Engineer: What surface does this antibody Fv cover on its target, a VapC family toxin of a type II toxin-antitoxin system from the Terrabacteria group?

Target: MNDLVLSAATAWEIAIKHANGQLELPDHPEAYVALRMGLDDLDPLPIELSHALRAGTLPPIHRDPFDRLLVAQSQLEELPILTPDPNIARYRVSVIW

Starting design: VH: QVQLVQSGAEVKKPGSSVKVSCKASGGSSSFPGLSWVRQAPGQGLEWMGWIFRIFGITNYAQKFQGRVIITADESSNTAYMELNSLKSEDTAVYYCAKPEIKGRVVIGLGVPHNFDIWGQGTMVTVSS VL: DIVLTQTPLSLPVSLGDQASISCRSSQSFLDSDGLSFVHWYLQKPGQSPKLLIYKDSERASGVPDRFSGSGSGTDFTLKISRVEAEDLGVYFCSQANEDGRITFGAGTKLELK

In silico complex, binder last:
Amino acid sequence: MNDLVLSAATAWEIAIKHANGQLELPDHPEAYVALRMGLDDLDPLPIELSHALRAGTLPPIHRDPFDRLLVAQSQLEELPILTPDPNIARYRVSVIW
Amino acid sequence: QVQLVQSGAEVKKPGSSVKVSCKASGGSSSFPGLSWVRQAPGQGLEWMGWIFRIFGITNYAQKFQGRVIITADESSNTAYMELNSLKSEDTAVYYCAKPEIKGRVVIGLGVPHNFDIWGQGTMVTVSS
Amino acid sequence: DIVLTQTPLSLPVSLGDQASISCRSSQSFLDSDGLSFVHWYLQKPGQSPKLLIYKDSERASGVPDRFSGSGSGTDFTLKISRVEAEDLGVYFCSQANEDGRITFGAGTKLELK
Repeated sequence: MNDLVLSAATAWEIAIKHANGQLELPDHPEAYVALRMGLDDLDPLPIELSHALRAGTLPPIHRDPFDRLLVAQSQLEELPILTPDPNIARYRVSVIW
Repeated sequence: QVQLVQSGAEVKKPGSSVKVSCKASGGSSSFPGLSWVRQAPGQGLEWMGWIFRIFGITNYAQKFQGRVIITADESSNTAYMELNSLKSEDTAVYYCAKPEIKGRVVIGLGVPHNFDIWGQGTMVTVSS
Repeated sequence: DIVLTQTPLSLPVSLGDQASISCRSSQSFLDSDGLSFVHWYLQKPGQSPKLLIYKDSERASGVPDRFSGSGSGTDFTLKISRVEAEDLGVYFCSQANEDGRITFGAGTKLELK
């Protein structure tokens, strides 16, 4: 097991921001993210049905669906989230940064 | 615990550039992000920018936009801060800083807001 | 960008005194559905800054319980219940704006009378 885990929710956010011109990458997101996962030893974390259902029932503190999925995954997988976002910290999760 | 070791002091002339290195050693080699902060003599702390090394994403303080370049070399576990068009007011101690990561974490897409691991500082003096 | 105003800029104390340092933010996040955390650092002479309190009130590893942080909205406070010699130095607060750009306060020098 590796120390850093990349959620499919974060990968999805990367792809959307790239498509919208909000995030520049050296290559197409599908190729670049795969390359970085290998180079940086990132473990993937898929979105499971339970994550999606939990995200839908979270208190309406924060509306960003990617952040809500990260919170749900953190709760269900018992993993802290490495994020500076204070809205994520308002949920019952461990937040680093 | 991870240590951040910075390059040595430099004396530069106005108009030139400086590139300060920051090498992480000890502990885990995985550090997704790192910030640069400077402090002029007798003055407070000033955040310059950060890099999220995994995706090469940078964010710079408005004051330094266009003059600062923050990069990382994954093979040597070293980050760099380059400051161009130096002026006398750029005389300062330059620090690299990062959060300590213990155990397994899910990474989000964002900027570190606090730092518990700091380099020793690099004095850069700009004088004619 | 956020402006953080620390008061006082200098705080003379005797050992054993209680000390209180204020950090006021130019920006409130209450209307943005979020919180923006304040973090506190101590810098002793000739040393790098050291994280004391993060996320308003959480003590960093190894920080004694005589240090406490509190606050909300635009007003944040660091308290030291009984000042010891090792607590002397300059205290900085910090906060990030919604774009993730960080600001430090100007610092508060805690020094002996």

Analyst: It covers a largely hydrophobic surface with charged edges, where the heavy CDR3 loop pairs with the target's backbone. All structures and outcomes here are predicted, and none is measured. Numbering is sequential along each chain. Binder residues are marked heavy or light, and the rest are the target's.

Engineer: Heavy S30 grazes L4. What does heavy S30R do?

Analyst: Predicted binding is unchanged. The arginine rests against D40 without forming a salt bridge, and the starting design remains the current lead.

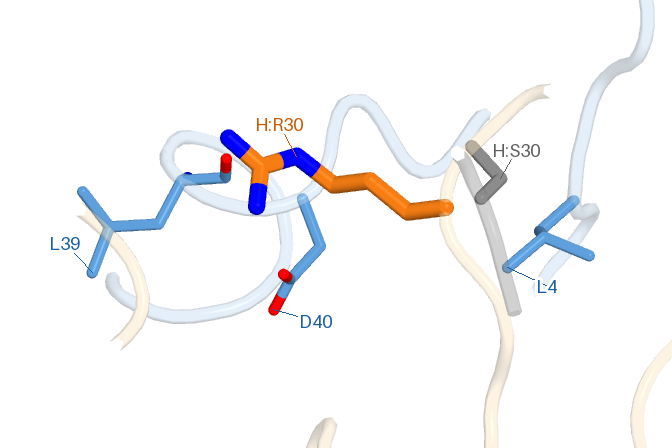
Heavy S30R near target L4, L39 and D40, with the old side chain gray, the new one orange and target residues blue. In every panel, a dashed line is a polar contact in that particular model; the text counts only contacts that most of the models share.

Engineer: And heavy I54E/G108I/V111W? Heavy I54 contacts R36, D40 and L42, heavy G108 bonds to L82's backbone, and heavy V111 brushes P84 and W97.

Analyst: This mutant is predicted to weaken binding. Glutamate loses L42 and brings negative charge beside D40, while isoleucine trades the L82 bond for contact with T83. Either could contribute.

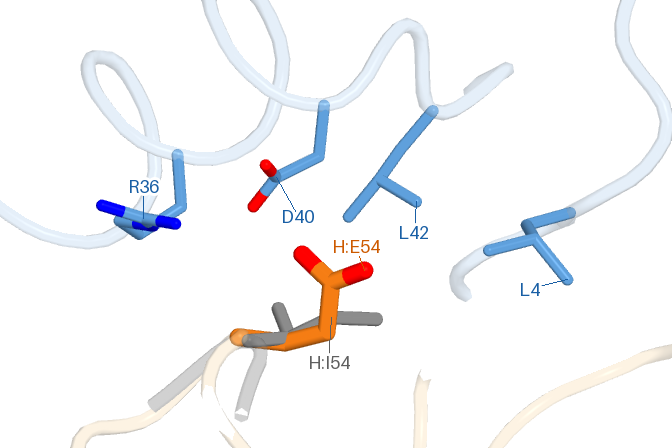
Heavy I54E near target R36, D40 and L42.

Engineer: What about heavy I57V/R104Q? The isoleucine meets L23, while the arginine contacts M1, N2, V5 and L79 and salt-bridges D43.

Analyst: Predicted binding is greatly reduced. Glutamine keeps most neighbors but loses the salt bridge, and valine scarcely reaches L23. The missing charge is a plausible cause, though it is not isolated.

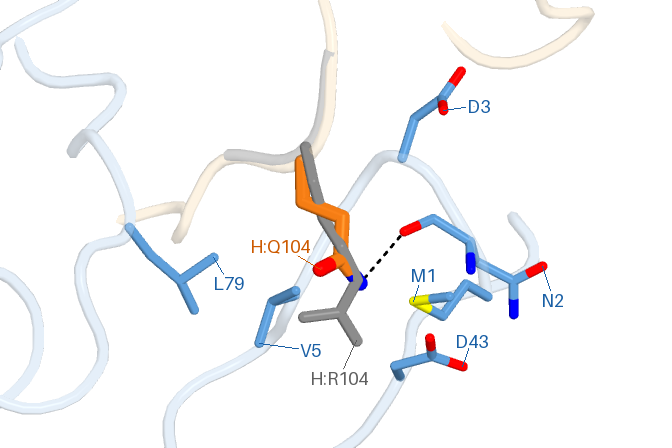
Heavy R104Q near target V5, D43 and L79.

Engineer: How does heavy G108N fare, given the glycine's backbone bond to L82?

Analyst: It is predicted to be neutral. Asparagine touches L70 and hydrogen-bonds to T83, perhaps offsetting the lost backbone bond.

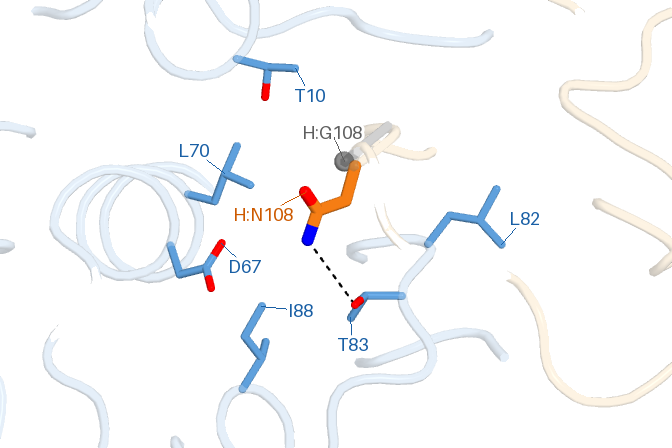
Heavy G108N near target L70, L82 and T83.

Engineer: Heavy P112 lies against W97. What happens with heavy P112Y?

Analyst: The replacement is expected to reduce affinity. Tyrosine leaves W97 for L82, and losing proline's rigid ring may also loosen the loop.

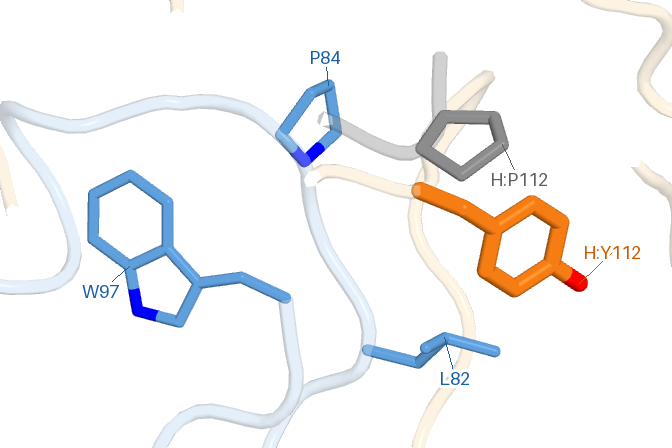
Heavy P112Y near target L82, P84 and W97.

Engineer: And heavy S28K/V106A? The serine skims D3, while the valine contacts V5 and L79 and pairs with the P80 and L82 backbone.

Analyst: Predicted binding stays about the same. Lysine salt-bridges D3, and alanine keeps the backbone pairing but loses V5. Gain and loss may cancel.

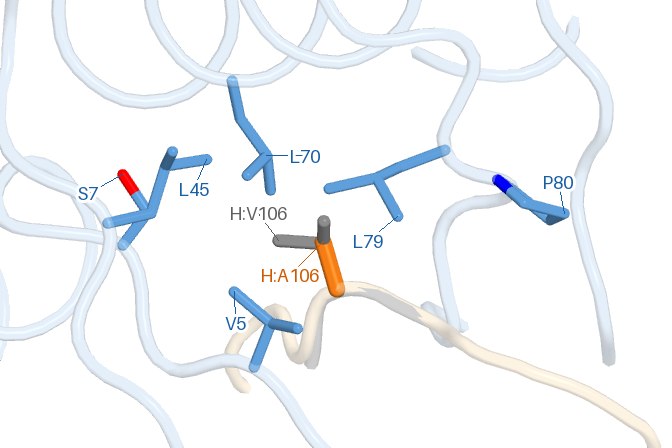
Heavy V106A near target V5, L79 and P80.

Engineer: What of heavy P32E/V105A? The proline sits against L82. The valine touches P80 and I96 and pairs with the D3 and V5 backbone.

Analyst: Together they are predicted to be severely damaging. Backbone pairing survives, but those hydrophobic contacts disappear, suggesting that pairing needs nonpolar packing around it.

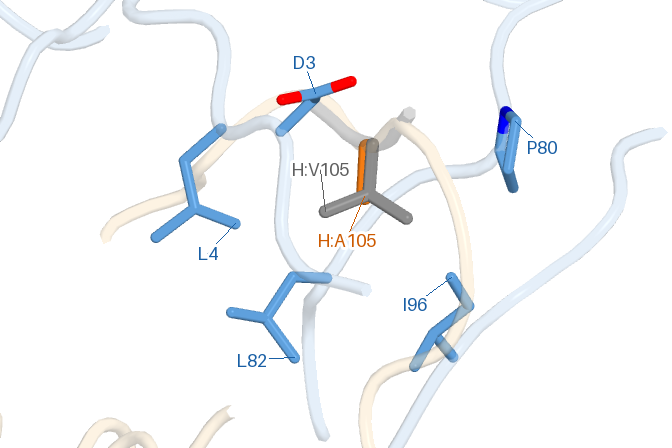
Heavy V105A near target D3, P80 and I96.

Engineer: How about heavy V106I with light A96G? The valine lies against V5 and L79, and the alanine has no stable target contact.

Analyst: This mutant is predicted to strengthen binding and becomes the current lead. Isoleucine keeps valine's contacts and also reaches L45, Q73 and S74, while the glycine stays clear of the target. Better filling of that pocket is the likely reason, although the light replacement could contribute.

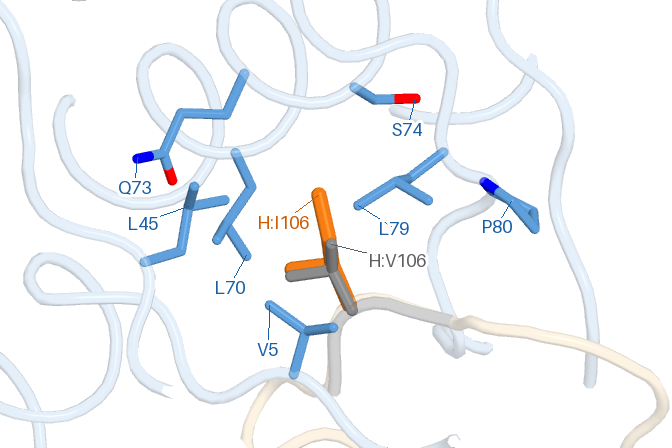
Heavy V106I near target V5, L45, Q73, S74 and L79.

Engineer: Heavy H113 rests on P84. What does heavy H113S do?

Analyst: Predicted binding is improved, so the current lead takes this replacement. Serine only grazes W97, but heavy P112 gains L82 and I96, and heavy G108 bonds to L82's backbone. Removing the bulky ring may let the loop settle closer.

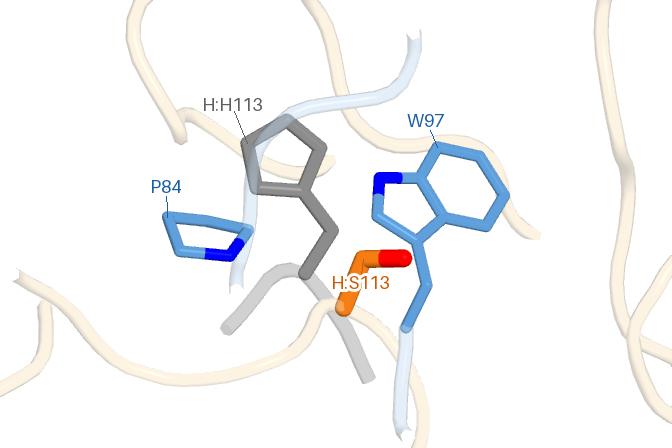
Heavy H113S near target P84 and W97.

Engineer: And heavy F52Y, in CDR2, where phenylalanine lightly touches L82?

Analyst: It is predicted to be deleterious. Tyrosine makes no lasting contact, and heavy G108 loses its L82 bond. Other mutants lose that bond without a net penalty, so the cause is unclear.

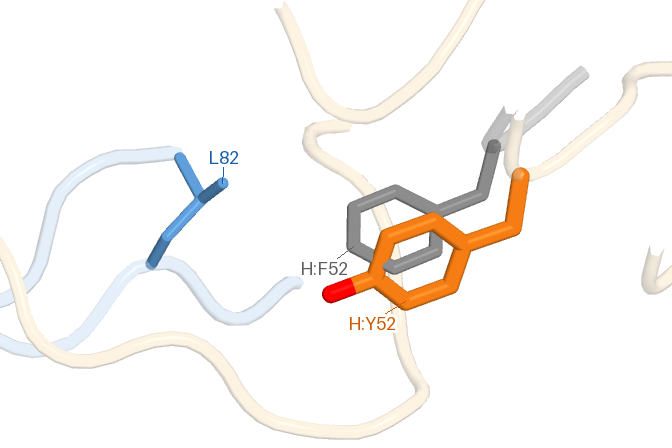
Heavy F52Y near target L82.

Engineer: What about heavy S30R/G108T/G110F? The serine now has no stable contact, heavy G108 bonds to L82, and heavy G110 brushes L82 and P84.

Analyst: The combination is predicted to be tolerated without benefit, so the current lead stays. Arginine only skims the region around D40 and D41, threonine bonds to L82's backbone, and phenylalanine meets P84. Lost heavy CDR2 contacts with L6 and L42 may offset any gain.

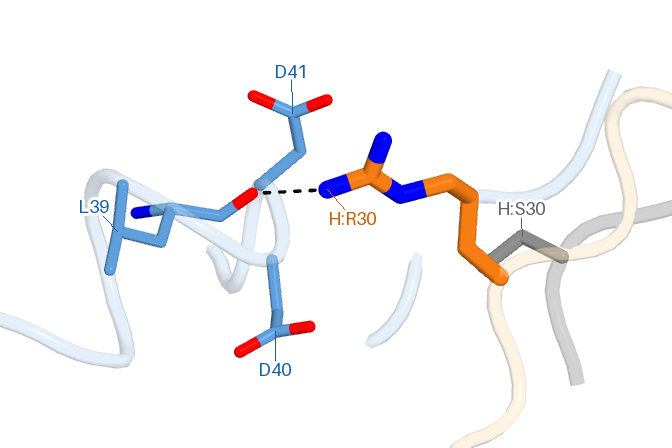
Heavy S30R near target L39, D40 and D41.

Engineer: And heavy V111N/P112A? The valine grazes P84, and the proline nestles against L82, I96 and W97.

Analyst: Predicted binding is reduced. Alanine retains only W97, and asparagine makes just glancing contacts. Together with the tyrosine result, this suggests proline fits especially well here.

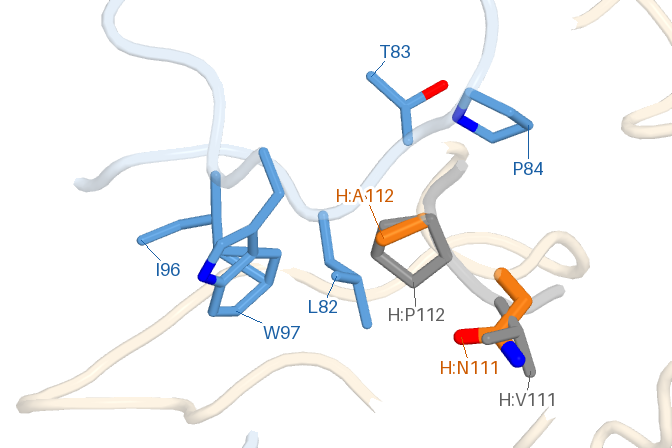
Heavy V111N/P112A near target L82, P84, I96 and W97.

Engineer: How does heavy S30R/D116T with light L35I fare? Neither heavy residue has a stable contact, and the leucine just reaches R90.

Analyst: It is expected to enhance affinity and becomes the current lead. Arginine salt-bridges D41, and heavy N114 and light H39 gain hydrogen bonds to W97's backbone. Threonine and isoleucine add no contacts themselves, but since earlier heavy S30R mutants are predicted neutral, they may help indirectly.

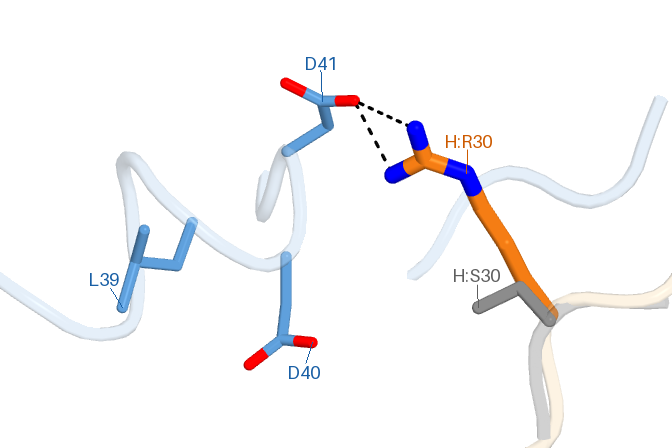
Heavy S30R beside target L39, D40 and D41.

Engineer: Light G100, in CDR3, brushes P84. What about light G100S?

Analyst: It is predicted to weaken binding sharply. Serine sits more firmly against P84, but light Y54 loses its hydrogen bonds to the V95 and W97 backbone. Adding a side chain may shift how the light chain sits.

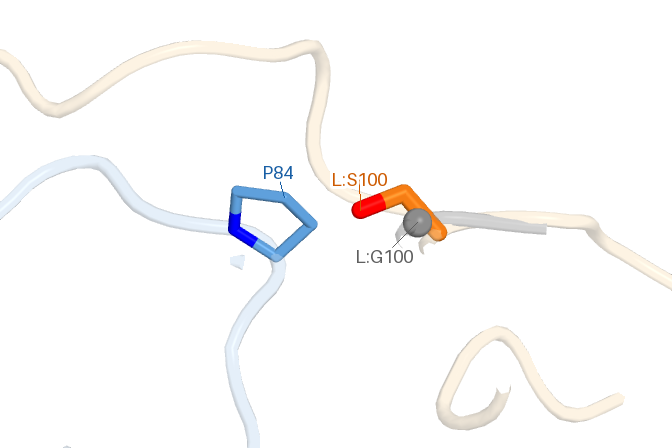
Light G100S near target P84.

Engineer: And heavy R53K/G110L? The arginine salt-bridges D40 close to the like-charged R36, and the glycine skims L82 and P84.

Analyst: This mutant is predicted to be strongly deleterious. Lysine makes a backbone hydrogen bond with R36 but loses the salt bridge, heavy F55 loses V33 and R36, and leucine meets P84. Since heavy G110F appears in a mutant predicted neutral, lysine is the likelier cause.

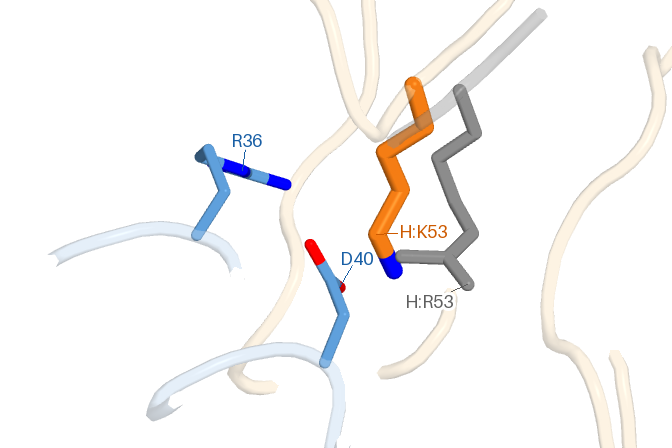
Heavy R53K near target R36 and D40.

Engineer: Which design is best overall?

Analyst: The one carrying heavy S30R/V106I/H113S/D116T and light L35I/A96G. Its predicted binding is greatly improved over the start, and its interface is modelled with confidence.

Final design: VH: QVQLVQSGAEVKKPGSSVKVSCKASGGSSRFPGLSWVRQAPGQGLEWMGWIFRIFGITNYAQKFQGRVIITADESSNTAYMELNSLKSEDTAVYYCAKPEIKGRVIIGLGVPSNFTIWGQGTMVTVSS VL: DIVLTQTPLSLPVSLGDQASISCRSSQSFLDSDGISFVHWYLQKPGQSPKLLIYKDSERASGVPDRFSGSGSGTDFTLKISRVEAEDLGVYFCSQGNEDGRITFGAGTKLELK

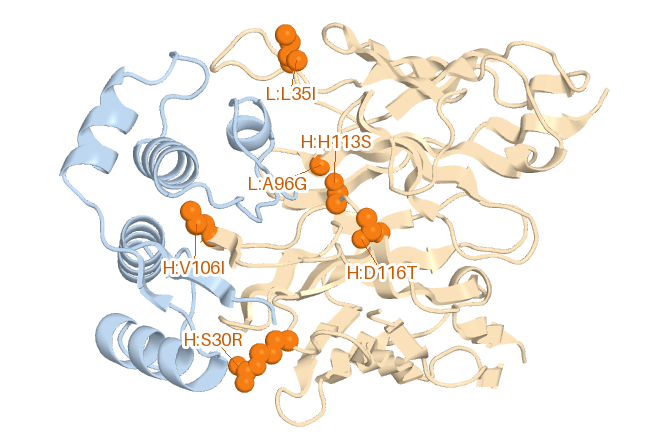
The whole final complex, with the target pale blue, the binder pale orange and side chains that differ from the start as orange spheres.

Engineer: What does this target want from a binder?

Analyst: The predictions favor a heavy CDR3 whose residues 105 to 108 pair with the target's backbone at D3, V5, P80 and L82. Branched hydrophobic side chains, heavy V105, I106 and I107, fill the surrounding space, and heavy I54 and F55 cover the adjoining surface. Rigid proline suits heavy 112, and small serine suits heavy 113.

At the acidic edge, they favor heavy R53 facing D40, heavy R104 facing D43 and possibly heavy R30 facing D41, though that evidence comes from combined replacements. They also favor keeping light G100 and the light chain's hydrogen bonds around W97.

They argue against adding a hydroxyl to heavy F52 or replacing heavy P112 and, less directly, against acids at heavy 32 or 54, trimming heavy V105, or giving up the salt bridges to D40 and D43.